Substitutions in a nanobody against a Lactococcus phage envelope protein

The target is a phage envelope protein from Lactococcus.

Target sequence: MKLLNNLKNAMSKSEKVRPKIGGFPYLAECLREEGFTKNTWYLPSGDSFYFTKEGSLVIPGKPLIEDITTYPPYSEEKLISALRTDQSGETTFLEFLMNTWKSGIVKYEVNFIERYIIYYGADGETYKETYPAVEIN

Starting nanobody, numbered sequentially along its chain: QVQLQESGGGLVQAGGSLRLSCKASGIIDSIQATTWYRQAPGKERELVALIIGYGLTDTVDSVKGRFTISRDNVQNTVYLEMNNLKPEDTAVYYCNALAGPFWDSYWGQGTQVTVSS

Predicted starting complex, target first:
């Protein structure tokens, strides 16, 4: 299947080229080179979607919290703290997702073409960051 | 972090079958994809089969119809069933897992498969 092969190529190349710290822009560029346009993560389910012009892949998550009936309050300050902690390598993936959920985030989206990440709160709140272009040899 | 342990390799005559196992331990909930690779002497490592998501699978053309990847979620084990083996399938087979949104890559130690003529 071409879509899965493109994903695998991006994964393999990213492993070769990315630094241990600050590696996300390298993974993102490898995905862009293989035709991926965006990646979306939903909270608290942890489901993710990887999109191309021709189709998408869904990767089911493991729910972070099973009995949630209300959203945590949106806090841009908590979100920024969670992002900086994860960017420094101090959190695991699951800790990162939990921290963003606790900051009031219900979805985030990475745009590989425009090189931004946008985080969404339940009431229409948004927070956007960009990441640098990188050179892949 | 994820640890992977391959098993099931060995020596088999052409036309025979083997089943490789890749058992995962550690923070396995973060695994998004599991892949089998192989590397023959003097060659680059190549993808053989992939399982991702709700059990979506793919195999490369050279093994299509002969190799099947599957997953047992109770045992946290991914299998590669190899049938109608050919000498060109001789290689060290490696299991790989990609975990988290940054696709951190974890490898097993490999298991040797040797197919005699």
């Amino acid at each position: 299947m071409k879509l899965l092969n493109n994903l695998k190529n991006a994964m393999s190349k990213s492993e070769k080229v990315r630094p241990k710290i600050g590696g996300f822009p390298y993974l993102a560029e490898c995905l862009r080179e293989e035709g991926f346009t965006k990646n979306t993560w939903y909270l608290p389910s942890g489901d993710s979607f990887y999109f191309t012009k021709e189709g998408s892949l869904v990767i089911p998550g493991k729910p972070l919290i099973e009995d949630i009936t209300t959203y945590p309050p949106y806090s841009e300050e908590k979100l920024i703290s969670a992002l900086r902690t994860d960017q420094s390598g101090e959190t695991t993936f699951l800790e990162f997702l939990m921290n963003t959920w606790k900051s009031g985030i219900v979805k985030y989206e990475v745009n590989f073409i425009e090189r931004y990440i946008i985080y969404y709160g339940a009431d229409g709140e948004t927070y956007k960051e960009t990441y640098p272009a990188v050179e892949i040899n | 972090q994820v640890q992977l342990q391959e098993s099931g390799g060995g020596l088999v005559q052409a036309g025979g079958s083997l089943r490789l196992s890749c058992k995962a331990s550690g923070i396995i909930d973060s695994i998004q994809a599991t892949t089998w690779y192989r590397q023959a002497p003097g060659k680059e490592r190549e993808l053989v089969a992939l399982i991702i998501g709700y059990g979506l699978t793919d195999t490369v053309d050279s093994v299509k119809g002969r190799f099947t990847i599957s997953r047992d979620n109770v045992q946290n084990t991914v299998y590669l069933e190899m049938n109608n083996l050919k000498p060109e399938d001789t290689a060290v087979y490696y299991c790989n897992a990609l975990a988290g949104p940054f696709w951190d890559s974890y490898w097993g130690q490999g298991t040797q498969v040797t197919v005699s003529s």

All structures and outcomes here are computational predictions, and none has been measured.

Is the Y54E design a weaker or stronger partner for the target?

Prediction: Stronger, it appears. In the binder's CDR2, tyrosine rests on target P60, whereas glutamate lies against target K62. An acid plausibly suits that lysine, although it forms no salt bridge, and the one between binder D29 and the lysine is lost. This design becomes the parent, on which further substitutions are made.

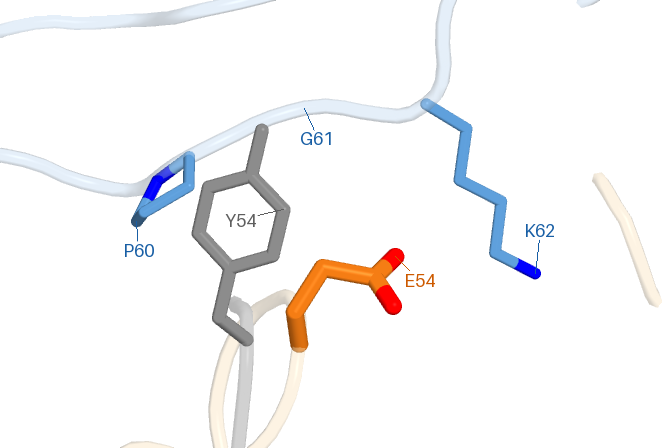
Y54E near target P60, G61 and K62, with the old binder laid onto the new pose, the old side chain gray, the new one orange and target residues blue. In every panel, a dashed line is a polar contact in that particular model; only those that persist from model to model count as bonds in the text.

Would you classify Q32F with G100F as affinity-enhancing, affinity-reducing or neutral?

Prediction: Neutral. In CDR1, position 32 keeps target W41 and trades target F93 for Y50 and I59. In CDR3, glycine 100 only grazes target F93, while phenylalanine meets both it and W41. Binder F102 meanwhile leaves target F24, so gains and losses may cancel. The parent stays.

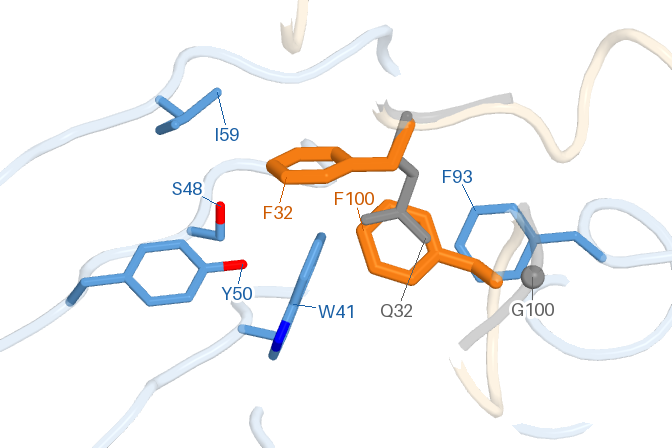
Q32F and G100F among target W41, Y50, I59 and F93.

Does W103F represent an improvement in binding?

Prediction: Yes, a large one. This CDR3 tryptophan touches target L7, M11, L27 and Y50. Phenylalanine settles against target F24 and L27, keeping the backbone hydrogen bond to R18. The smaller ring may fit this hydrophobic patch more comfortably. Elsewhere, binder S30 gains a hydrogen bond to the backbone of target F93. W103F is carried forward.

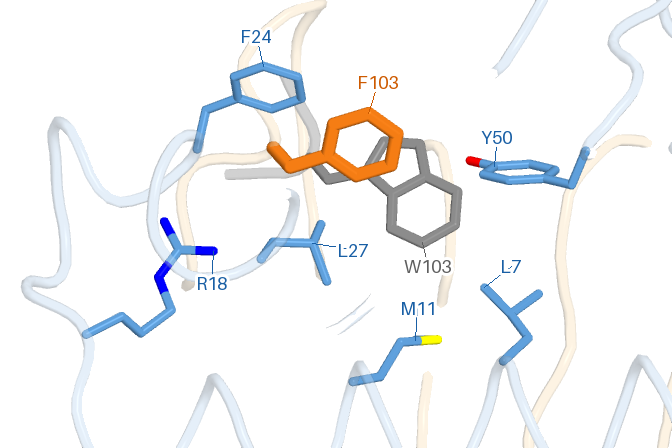
W103F with target L7, M11, R18, F24, L27 and Y50.

Does F102R make a weaker or stronger partner?

Prediction: Much weaker. Like the phenylalanine it replaces in CDR3, arginine contacts target F24, and it adds target Q87 and a salt bridge to D86. These gains do not explain the decline, though the loss of binder S30's hydrogen bond may contribute. The parent is unchanged.

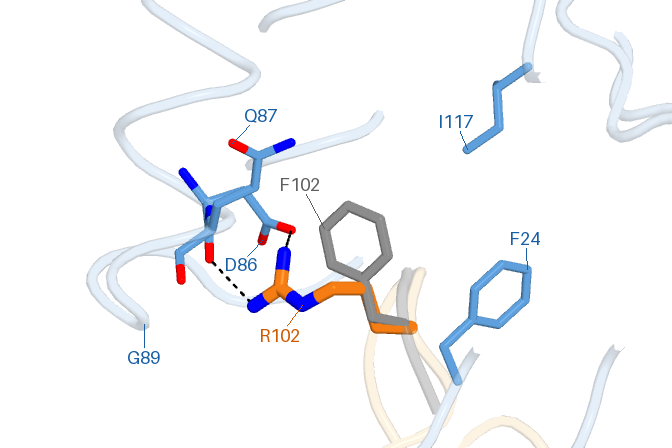
F102R beside target F24, D86 and Q87.

Is S105Y affinity-enhancing, affinity-reducing or neutral?

Prediction: Affinity-reducing. This CDR3 serine hydrogen-bonds to target E15 and pairs its backbone with that of target K20. Tyrosine gives up those bonds, lies against target M11, E15 and R18, and bonds to the M11 backbone. The binder shifts, suggesting that the ring needs more room than the site offers. Serine stays.

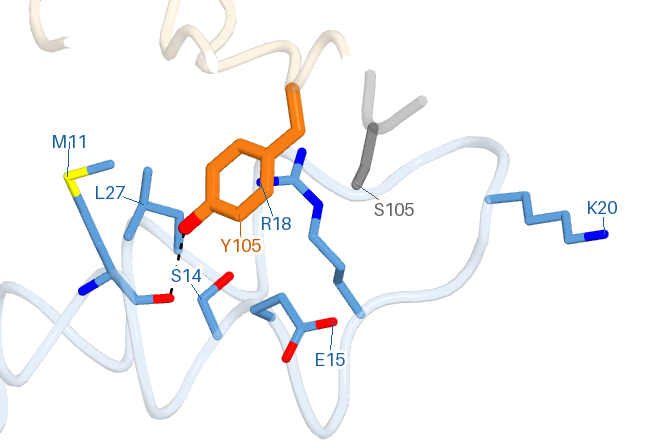
S105Y with target M11, E15, R18 and K20.

Does Q32R improve binding to the target?

Prediction: No, it is a regression. Glutamine and arginine both sit against target W41 and F93, so the contacts leave the result unexplained. The parent keeps its glutamine.

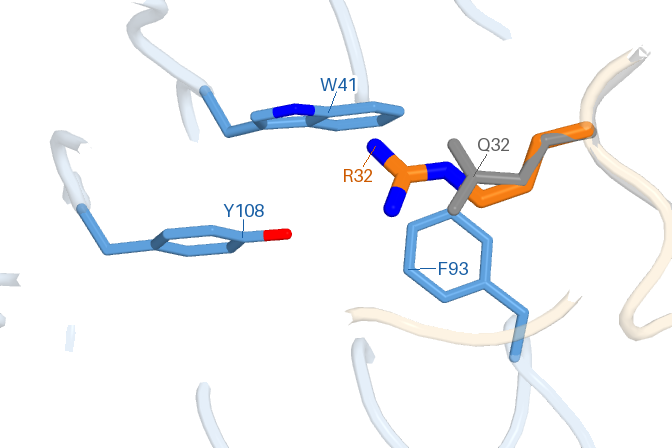
Q32R near target W41, F93 and Y108.

Is a design with both D29M and Q32R a weaker or stronger partner?

Prediction: Much weaker, it appears. In CDR1, aspartate 29 touches and hydrogen-bonds to target T92, while methionine merely brushes target F93. Binder S30 also loses its hydrogen bond, and position 32 keeps its neighbours. Since Q32R alone costs less, D29M probably adds to the damage by loosening this loop's polar attachment. Neither is kept.

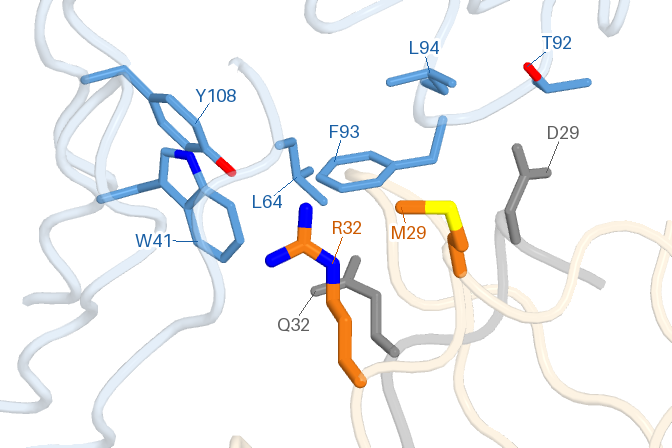
D29M and Q32R with target W41, T92, F93 and L94.

How would you classify P101F with F102R: enhancing, reducing or neutral?

Prediction: Affinity-enhancing. In CDR3, proline 101 contacts target D86, F93 and F96, whereas phenylalanine joins an aromatic cluster of target F93, F96 and Y108. Position 102 leaves target F24 for Q87 and a salt bridge with D86. F102R alone does badly in the same parent, so P101F makes the difference in this pairing, perhaps by seating the loop to suit the arginine. The pair enters the parent.

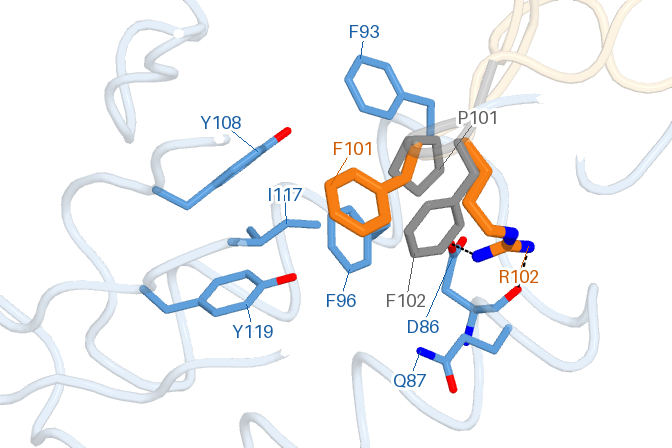
P101F and F102R among target D86, Q87, F93, F96 and Y108.

Does E54Q with F103Q represent an improvement?

Prediction: No, a large regression. Position 54 loses its charge and its contact with target P60, including a backbone hydrogen bond, but stays beside target G61 and K62. Position 103 keeps target R18 and L27 but loses F24. A polar amide probably serves poorly in that hydrophobic patch, although either substitution could be responsible. Both are dropped.

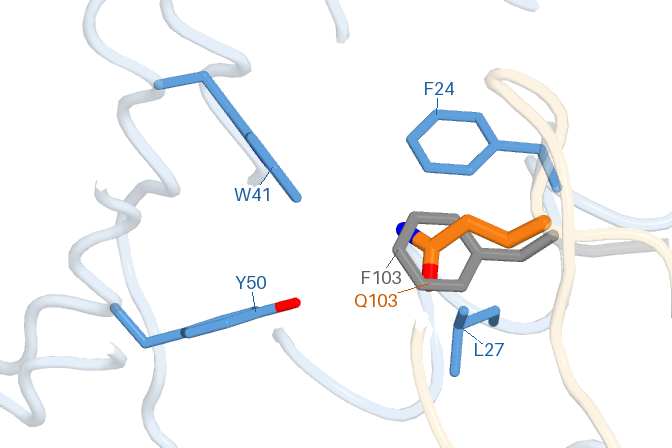
F103Q with target F24, L27, W41 and Y50.

Is the G100R design a weaker or stronger partner?

Prediction: Much weaker. Where glycine hardly reaches target F93, arginine presses against both F93 and W41. Binder Q32 loses its contact with that phenylalanine, and binder S30 its hydrogen bond. A long, charged side chain may disturb its neighbours at this aromatic surface, or the loop may need glycine's flexibility. Glycine remains.

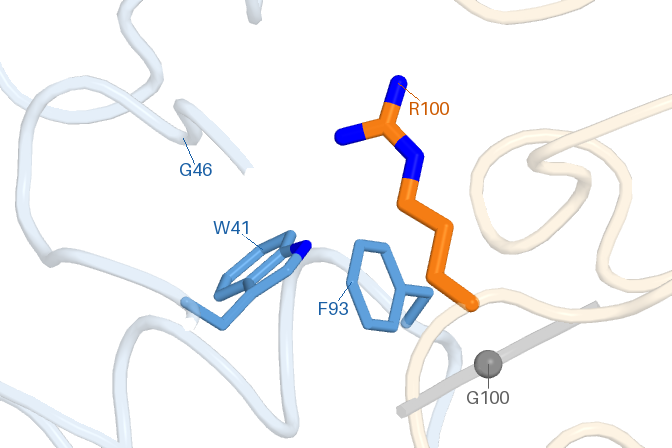
G100R near target W41, G46 and F93, with the old binder laid onto the new pose.

Does L56T with Y106P enhance affinity, reduce it or leave it alone?

Prediction: It reduces affinity sharply. In the parent, CDR2's L56 touches target L4 and CDR3's Y106 touches target K20. The new design cannot be placed reliably on the target, so its contacts are unknown. Threonine offers less hydrophobic surface and proline restricts the backbone, but their effects cannot be separated. The parent stands.

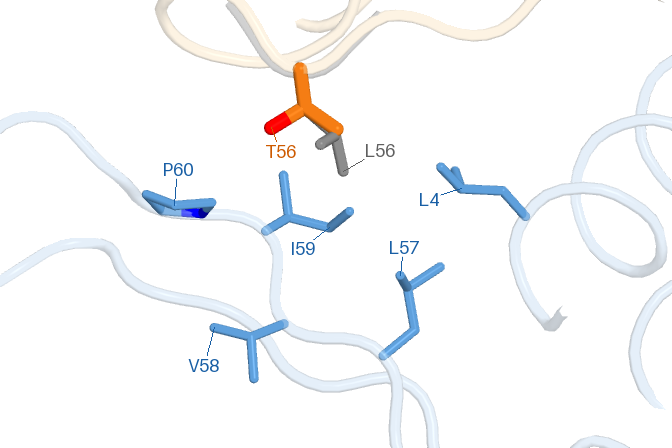
L56T near target L4, L57 and I59, with the variant laid onto the parent's pose.

Is G100I with F103M an improvement in binding?

Prediction: No, a large regression. The parent's G100 skims target F93, and its F103 rests on target F24 and L27. With a branched side chain replacing glycine and a flexible one replacing the ring, no dependable binding arrangement emerges. Either change might unsettle CDR3, and neither is retained.

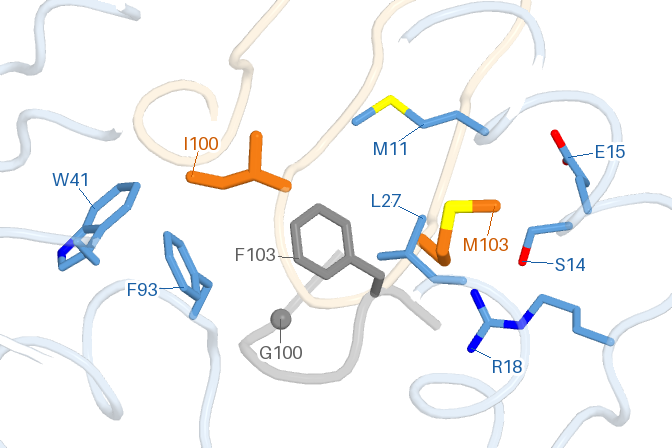
G100I and F103M with target M11, R18, L27, W41 and F93.

Do Q32R, I52L and F101R together make a weaker or stronger partner?

Prediction: Stronger, it appears. Position 101 gives up target F93 and Y108 but keeps F96, and its arginine forms salt bridges with target D86 and E129 and a hydrogen bond to the L83 backbone. In CDR2, position 52 keeps target I59 and adds M11, while position 32 keeps target F93 and loses W41.

Nearby, binder R102 gains backbone hydrogen bonds with target G23 and F24, and binder D104 bonds to the backbone of target G22. This polar network is an attractive explanation, but no substitution can be credited alone. All three pass into the parent.

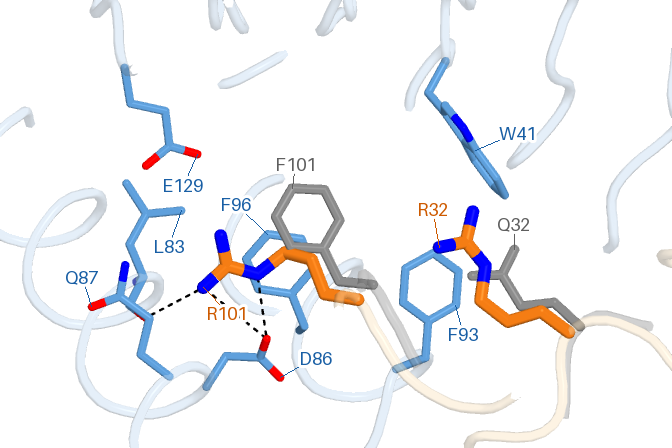
F101R and Q32R with target W41, L83, D86, F93, F96 and E129.

Should D29F be classed as affinity-enhancing, affinity-reducing or neutral?

Prediction: Affinity-reducing. Aspartate lies against target T92 and L94, while the larger phenylalanine keeps only T92. Farther away, binder E54 loses target P60, and binder R102 loses its bond to target G23. As with methionine, a hydrophobic replacement seems less suitable than the short acid, which stays.

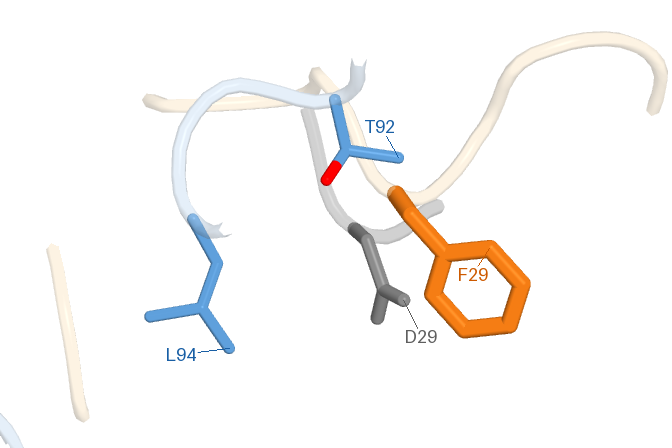
D29F beside target T92 and L94.

Does D29M with S30G improve on the parent's binding?

Prediction: No, it is a large regression. Methionine preserves the contacts with target T92 and L94, but glycine loses serine's hydrogen bond to the target F93 backbone and scarcely reaches T92. Binder R102's backbone bonds disappear too. Removing the hydroxyl is a plausible cause, though S30G is never tested alone. Both are discarded.

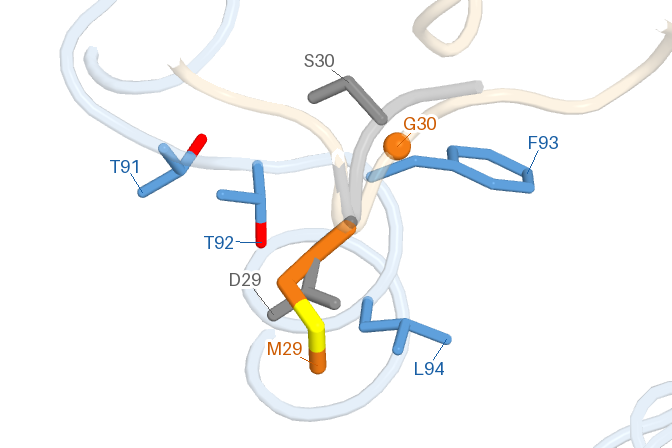
D29M and S30G along target T91, T92, F93 and L94.

Is the G53K design a weaker or stronger partner?

Prediction: Much weaker, it appears. This CDR2 glycine makes only glancing contact with target I59 and P60, yet with lysine there the binder finds no convincing position. Without new contacts to inspect, we can only infer that the site lacks room or that the loop relies on glycine's backbone freedom. The parent is retained.

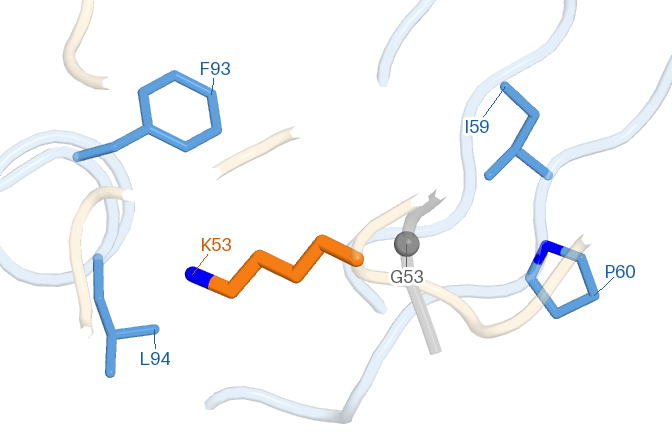
G53K near target I59, P60, F93 and L94, with the variant laid onto the parent's pose.

The best design overall carries Q32R, I52L, Y54E, P101R, F102R and W103F. It has a confidently modelled interface and is predicted to bind far better than the starting nanobody.

Final sequence: QVQLQESGGGLVQAGGSLRLSCKASGIIDSIRATTWYRQAPGKERELVALILGEGLTDTVDSVKGRFTISRDNVQNTVYLEMNNLKPEDTAVYYCNALAGRRFDSYWGQGTQVTVSS

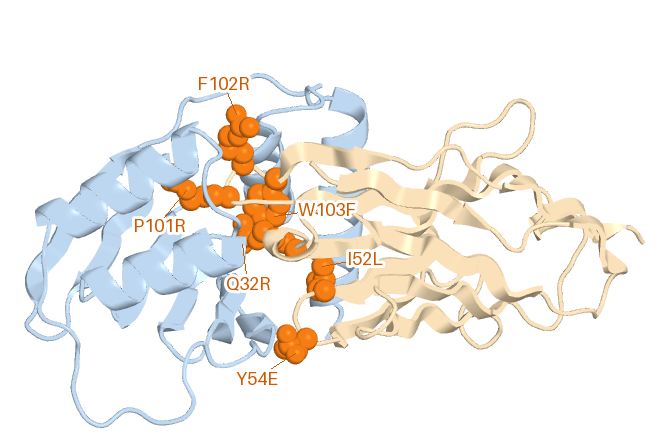
The final complex, with the target pale blue, the binder pale orange and side chains that differ from the start as orange spheres.

What, then, does this target want from a binder? In CDR3, the predictions favor phenylalanine at 103 against target F24 and L27, and a small polar serine at 105 beside target E15. They also favor arginine at 101, facing target D86 and E129, along with arginine at 102, whose backbone bonds to target G23 and F24. Context matters, since arginine at 102 or 32 is unfavorable when introduced alone.

In CDR1, the predictions favor short polar side chains, D29 and S30, along target T92 to L94. In CDR2, they favor glutamate at 54 near target K62, and the best design has leucines at 52, against target M11 and I59, and at 56, against target L4.

They argue against hydrophobic replacements at binder position 29, a bulky ring at 105 and long positive side chains at glycines 53 and 100. Less certainly, because these come only in pairs, they also disfavor removing the ring at 103, losing the hydroxyl at 30 or placing proline at 106.